Designing a minibinder for DNA polymerase subunit beta

The target, DNA polymerase subunit beta from unclassified Eubacteriales: MKEITPEIQQMLEELKEEVLKIAGSDVKKIILFGSYARGDYEEESDIDVMILVGSDNSKKYDNEIVDTQTDLCIKYGKVVMPLFYSYQYYKEKENSMPLYINVKNEGVTVYDAA

The starting binder, 74 residues long: MAARRFAMRLLDRIENKLLRFARLYIRFARQQARDGGPEVLDDVRRLADRADRITLAFDRRGRRAARARRRRRR

Predicted complex (target, then binder):
Amino acid sequence: MKEITPEIQQMLEELKEEVLKIAGSDVKKIILFGSYARGDYEEESDIDVMILVGSDNSKKYDNEIVDTQTDLCIKYGKVVMPLFYSYQYYKEKENSMPLYINVKNEGVTVYDAA
Amino acid sequence: MAARRFAMRLLDRIENKLLRFARLYIRFARQQARDGGPEVLDDVRRLADRADRITLAFDRRGRRAARARRRRRR
């Protein structure tokens, strides 16, 4: 199982800071998932991040994250994929929606408001 | 030069990732056609919109780099 490198840790910290600037106290959790959470990532693997917000309308952040995502991808030469979803919807469907099942089973918490 | 090609390859990787997610959601929605939910279709639309906006964001940065290169062209 590979650990996350200091470079990727720094990238995740920068992403967290920008997400908190964008959505503030609406952010409930930030969860790393996919190969980086499992520890079986490769050099070209994408960094998958789920951002769970208290608002039911999570798509309102989709446009606001674009510049952050683009700048981080360029700075680090890695694909980072930040996806906003409703915390309530995630809890409701964590045992049925395929993406949410993966996050529940393998996710690594990067930030927790609680 | 190398910086521009690097950014374009990176954009391709981002777009390919978004397409892979969209294909997974579409496959899932088709499998669930008898009882699929509208949330899956909305997720596909959100991914398509993201791909369009990221393309524009990369294009804007590329135009700035090209203007800077033209100023220093020798």

The site on the target includes hydrophobic strand residues (V79, M81, L83), an acidic patch (E44, D46, D48), a loop around P98 and a helical face from S58 to I74. Binder helix 1 lies mainly along the strand residues and loops, and helix 2 along the helical face. All structures here are modeled, and all binding outcomes are predictions drawn from them, not measurements.

Each trial makes replacements in the baseline, the best binder so far, and they are carried forward only where stated.

1. What happens to binding when the binder carries F21W+A57S? F21 rests on target M81 and L83, and A57 on target T70. Binding probably deteriorates. W21 trades target M81 for L99, and S57 hydrogen-bonds to target D67 and T70. Binder R20 loses its salt bridge to target D46, so the losses may outweigh the gains.

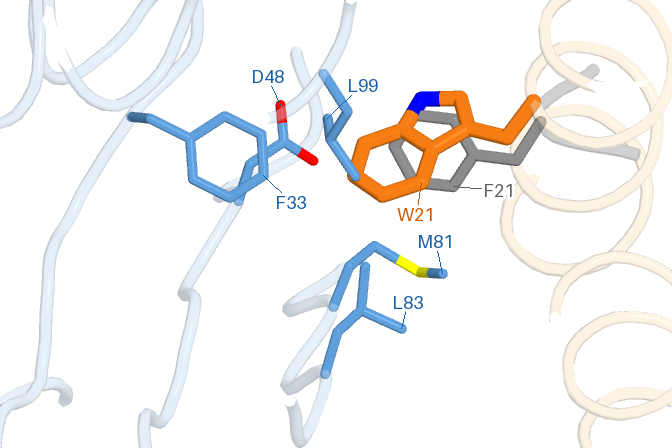
F21W beside target M81, L83 and L99, with the old side chain gray, the new one orange and target residues blue. The close-ups each come from a single predicted structure, whose polar contacts are dashed; the text counts only contacts that most of the models share.

2. True or false: with I14A+R46H, the binder no longer binds as well as the baseline? I14 nestles against target C73, V79 and M81, while R46 engages target S58, K59, D62 and the F84 backbone. True, it is predicted to bind far less well. No reliable pose emerges, perhaps because both helices lose an anchor.

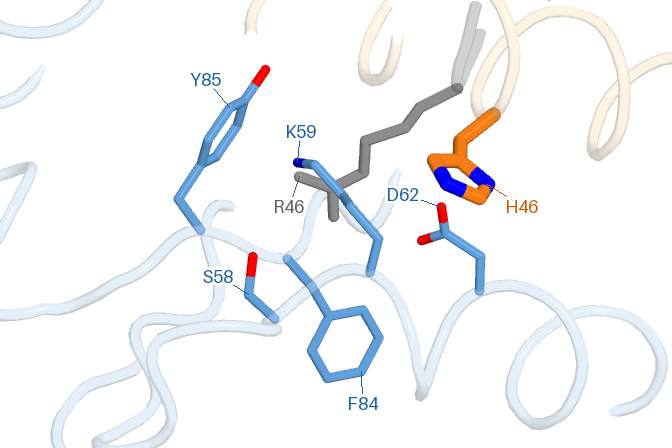
R46H near target S58, K59, D62 and F84.

3. Imagine the baseline with only R50L+A57S changed: how would its affinity compare? R50 pairs with target D62 and hydrogen-bonds to Q69 and the P82 backbone; binder A57 touches target T70. Predicted affinity is much lower. The binder's placement is uncertain, but leucine's inability to make arginine's polar bonds is a plausible cause.

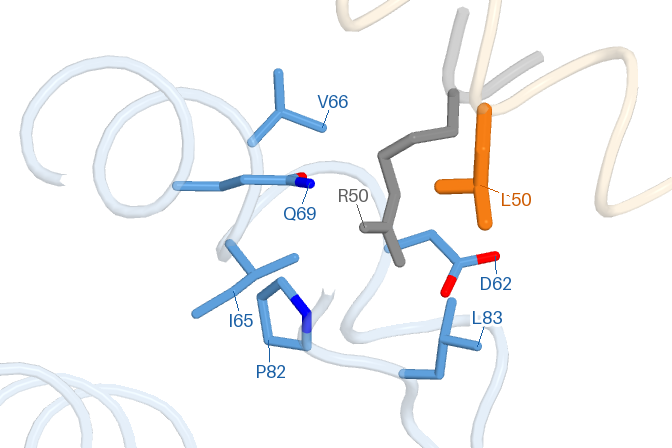
R50L near target D62, Q69 and P82.

4. Does L47P+R61K weaken or strengthen binding? L47 grazes target L83, while R61 lies on target T70 and forms salt bridges with D67 and D71. It greatly weakens predicted binding. No dependable complex results, and the proline may disrupt helix 2.

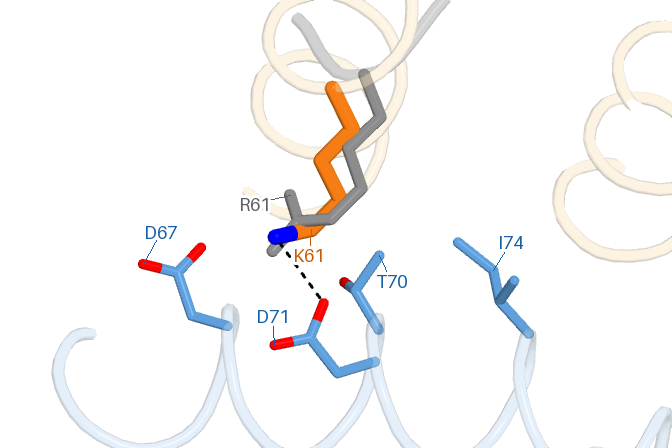
R61K beside target D67, T70 and D71.

5. What does F28I+R61Q do to affinity? F28 covers target M97 and P98, and R61 pairs with target D67 and D71. It sharply lowers computed affinity. The pose is unresolved; giving up both an aromatic ring and a positive charge may be too costly.

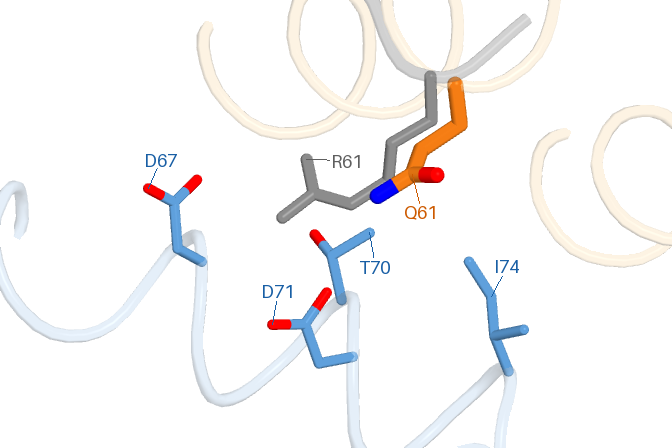
R61Q beside target D67, T70 and D71.

6. How does F6N+R50V affect the thermodynamic favorability of binding? F6 touches target G77, and R50 links target D62, Q69 and P82. Predicted favorability goes down. There are no trustworthy new contacts to inspect, though valine cannot reproduce arginine's polar links.

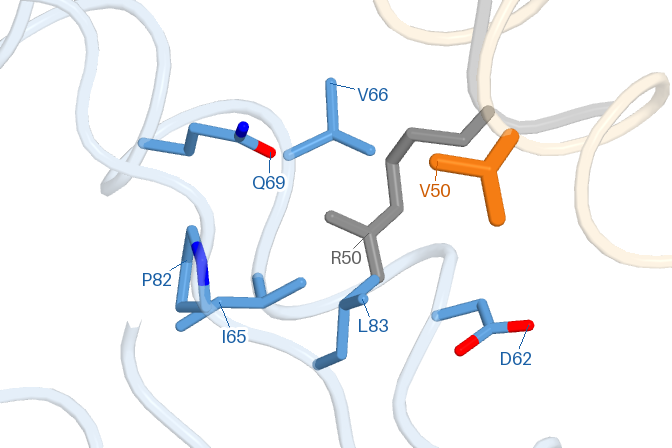
R50V near target D62, Q69 and P82.

7. What happens to binding with L47K+R53N? L47 brushes target L83, while R53 hydrogen-bonds to target N63 and lies against V66. Binding probably deteriorates severely. With no settled pose, one guess is that lysine puts a charge in hydrophobic surroundings while asparagine lacks reach.

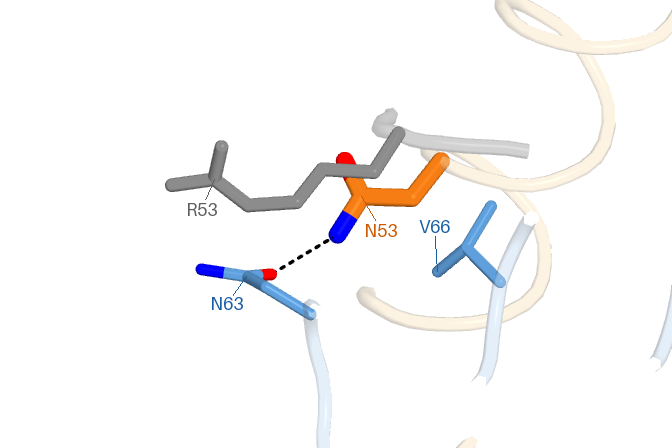
R53N beside target N63 and V66.

8. True or false: F6I+R50L leaves binding weaker than the baseline's? F6 meets target G77, and R50 bonds to target D62, Q69 and P82. True, and by a wide predicted margin. The binder again cannot be placed reliably, and the recurring loss of R50 makes it the likelier cause.

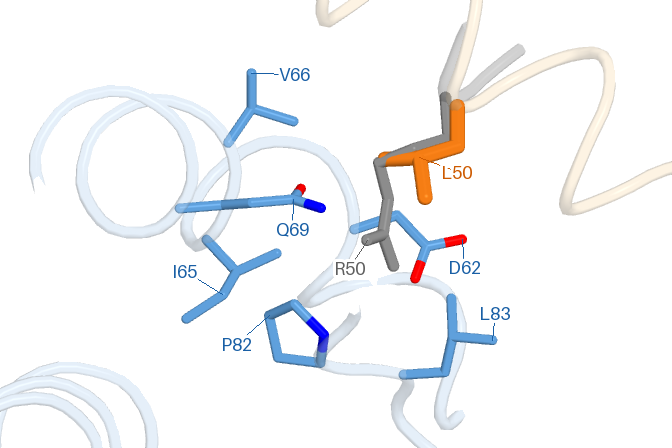
R50L among target D62, V66, Q69 and P82.

9. Imagine a version differing only by R20K+R46E: how would affinity compare? R20 forms a salt bridge with target D46, and binder R46 with target D62. Expected affinity is far lower. No convincing pose appears, possibly because glutamate repels the acid that arginine attracted.

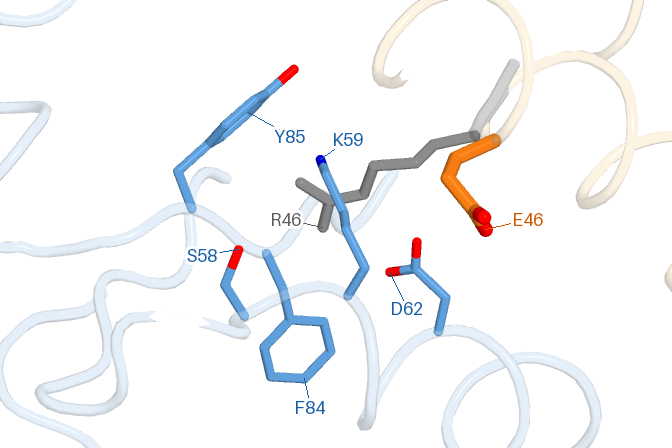
R46E near target S58, K59 and D62.

10. Does L18Y+F21W weaken or strengthen binding? Both original residues touch target M81, and F21 also meets target L83. It strengthens predicted binding, and both replacements enter the baseline. Y18 keeps target M81 and hydrogen-bonds to Q69, while W21 spreads across target F33, D48, M81, L83 and L99. Tryptophan fits more extensively than in trial 1, suggesting that its value depends on its neighbors.

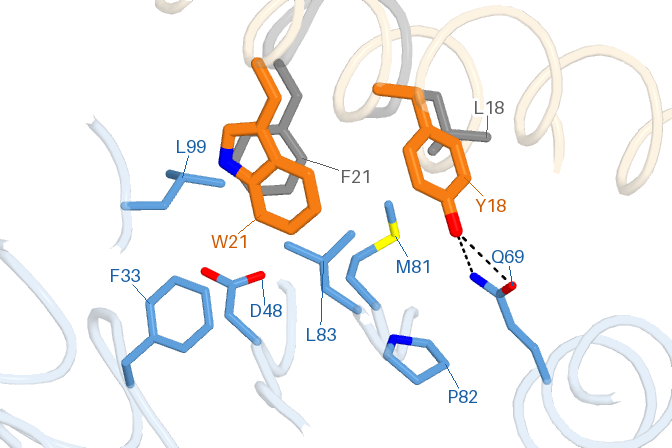
L18Y+F21W among target F33, Q69, M81, L83 and L99.

11. What does I14T+R50Y do to affinity? I14 sits on target C73, V79 and M81; R50 now leans on target D62, still bonding to Q69 and P82. Predicted affinity drops steeply. The pose is uncertain, but threonine offers less hydrophobic surface, and tyrosine probably cannot reproduce arginine's bonding geometry.

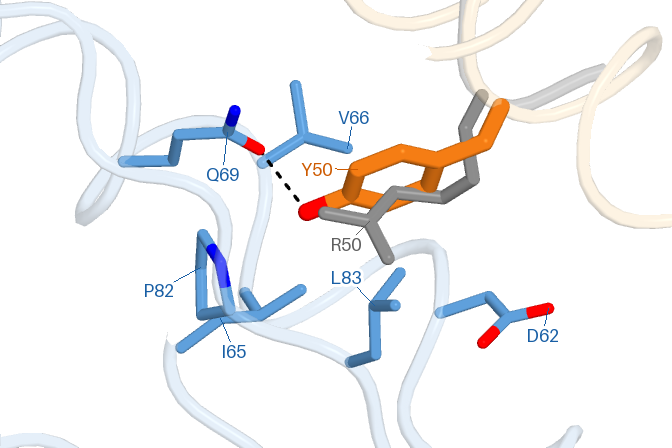
R50Y near target D62, Q69 and P82.

12. How is the favorability of binding affected by L10I+R46L? L10 touches target K78, and R46 engages target S58, K59, D62 and F84. Computed favorability goes far down. I10 shifts to target V79, and L46 retains only target K59. The vanished hydrogen bonds and salt bridge likely contribute.

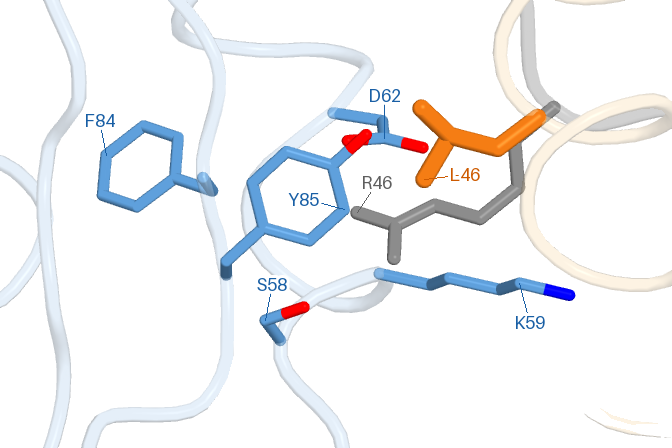
R46L near target S58, K59, D62 and F84.

13. What happens to binding with I14V+K17N? I14 contacts target C73, V79 and M81, while K17 lies on target M81 and pairs with D46 and D48. Binding probably becomes much worse. V14 has no stable contact, and N17 only skims target V79. Shorter, uncharged side chains apparently cannot hold this hydrophobic patch and its acidic rim.

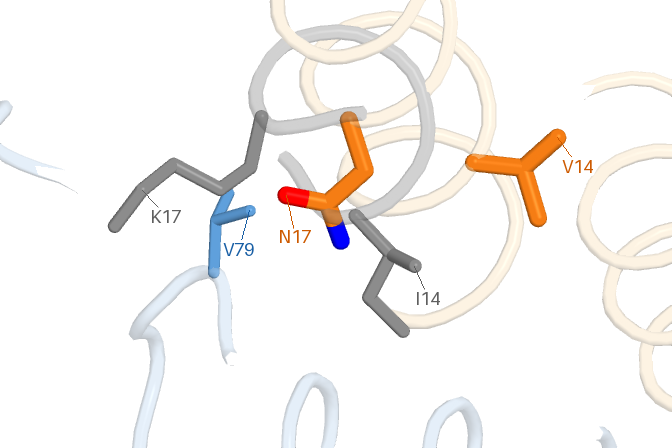
I14V+K17N near target V79, with the old binder laid onto the new pose.

14. True or false: with E39D+A57S, the binder binds less well than the baseline? E39, in the binder's loop, touches target Y89, and A57 touches target T70. False; it is predicted to bind better, and both replacements join the baseline. D39 makes no lasting contact, while S57 meets target V66 and hydrogen-bonds to D67 and T70. Binder L24 also gains target P98, though some polar contacts elsewhere disappear. Serine's hydroxyl may help, but it also appeared in trial 1, so neither replacement earns sole credit.

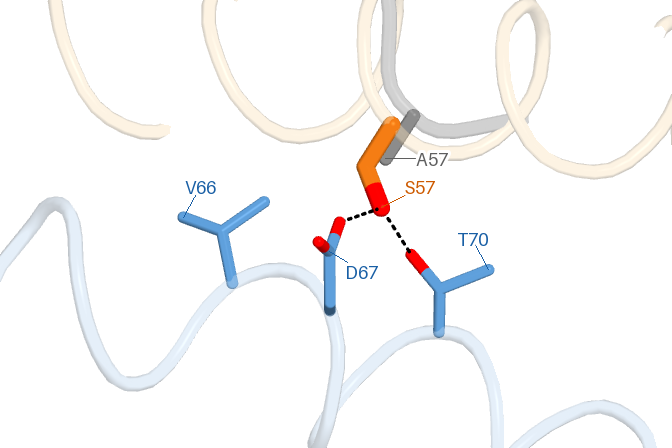
A57S beside target V66, D67 and T70.

15. Imagine the baseline carrying R46H+R63A: how would affinity compare? R46 engages target S58, K59, D62 and F84, while binder R63 has no regular partner. Predicted affinity is lower. H46 keeps target K59 and hydrogen-bonds to D62, but seems too short to reach target S58 and F84, and forms no salt bridge.

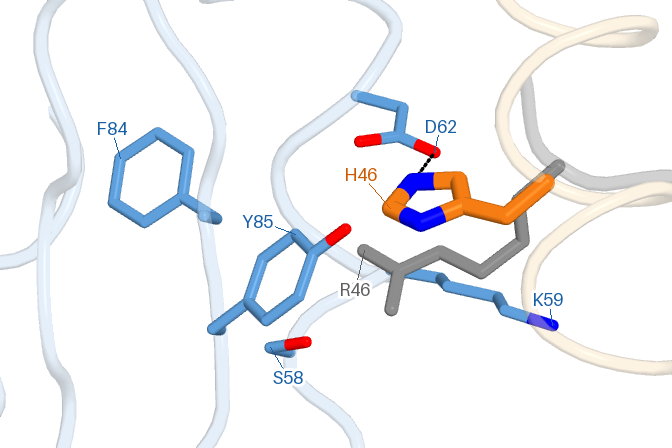
R46H near target S58, K59, D62 and F84.

16. Does I14A+R34G weaken or strengthen binding? I14 rests on target C73, V79 and M81, while binder R34 makes no consistent contact. Modeled binding weakens greatly. No clear pose emerges; alanine may leave a hydrophobic gap, and glycine may loosen helix 1.

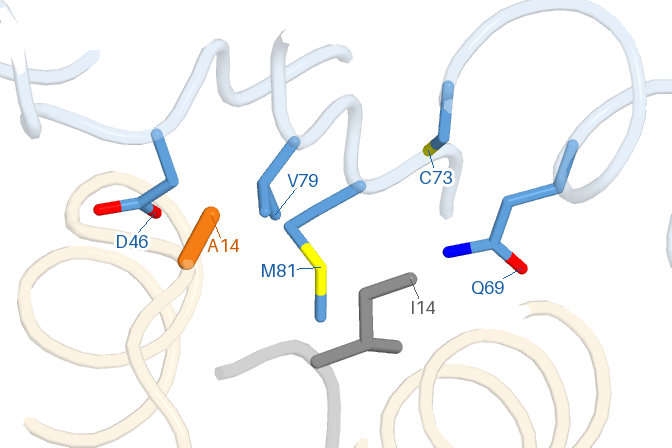
I14A near target C73, V79 and M81, with the variant laid onto the earlier design's pose.

17. What does I14A+F28H do to affinity? I14 covers target C73, V79 and M81, and F28 covers target S96, M97 and P98. It lowers expected affinity drastically. Neither new residue stays in contact, suggesting that helix 1 loses hydrophobic support at both places.

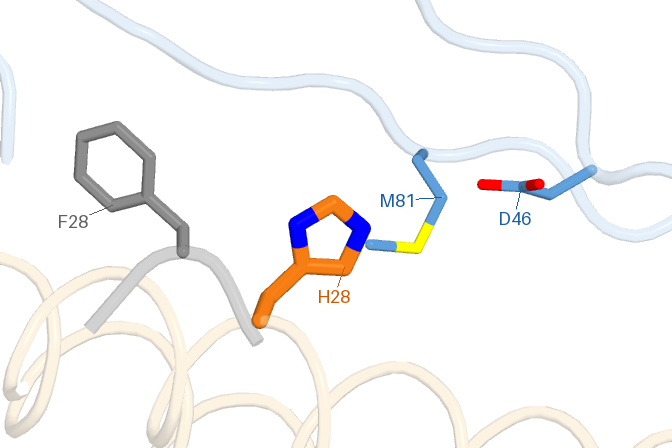
F28H with target D46 and M81, the old binder laid onto the new pose.

18. How does R46H+R53K affect the favorability of binding? R46 engages target S58, K59, D62 and F84, and R53 meets target N63 and V66. Predicted favorability goes down. H46 again keeps only target K59 and D62, while K53 preserves the packing but loses the hydrogen bond to target N63. The thinner polar network is the likely reason.

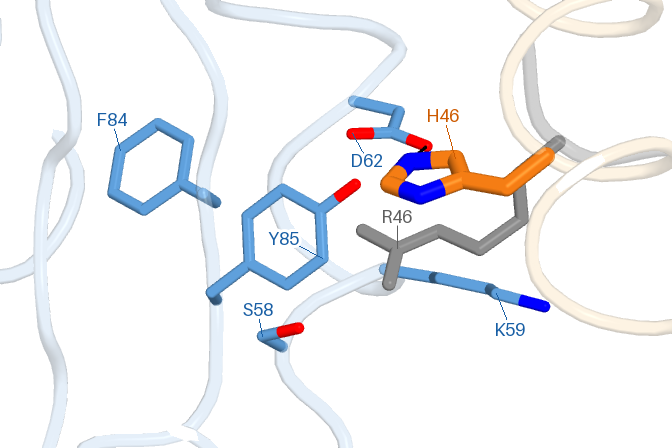
R46H beside target S58, K59, D62 and F84.

19. What happens to binding with R13G+R50L? R13 bonds to the side chain and backbone of target E44 and lies on V79; R50 contacts target D62, Q69 and P82. Binding probably deteriorates sharply. G13 merely grazes target V79, and L50 touches only target D62, so lost polar bonds on both helices may be responsible.

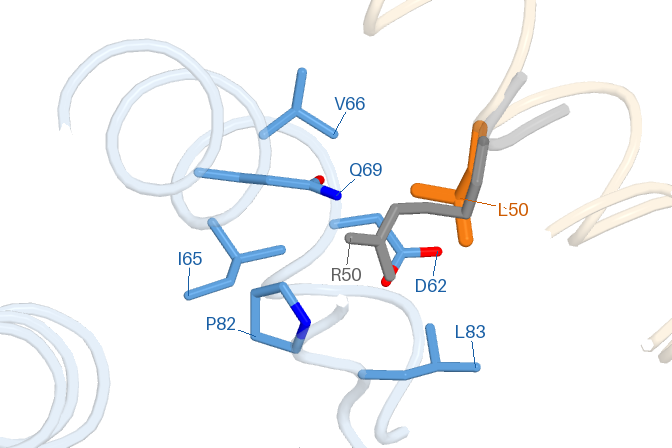
R50L beside target D62, Q69 and P82.

The best design comes from trial 14, carries L18Y+F21W+E39D+A57S, and is predicted to bind far better than the start. Its sequence is: MAARRFAMRLLDRIENKYLRWARLYIRFARQQARDGGPDVLDDVRRLADRADRITLSFDRRGRRAARARRRRRR

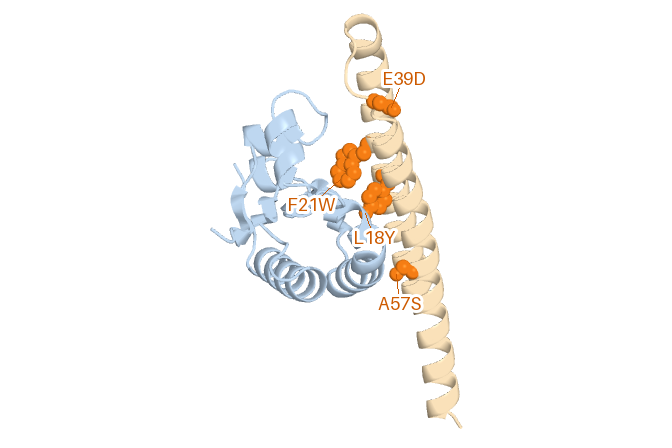
The final complex, with the target pale blue, the binder pale orange and side chains that differ from the start as orange spheres.

Because replacements always come in pairs, lessons about single positions are inferences. On binder helix 1, the predictions favor hydrophobic bulk: I14 against target C73, V79 and M81, Y18 and W21 together around target M81, and F28 on the target's P98 loop. They also favor positive R13 and K17 facing the acidic patch.

On helix 2, they favor arginine at positions 46 and 50, where its length and hydrogen-bond donors reach both side chains and backbone of the target. Binder R53 and R61 supply further polar contacts, and a small hydroxyl-bearing side chain at 57 suits the final combination. The predictions argue against shrinking I14, replacing either central arginine, or introducing proline or lysine at binder position 47.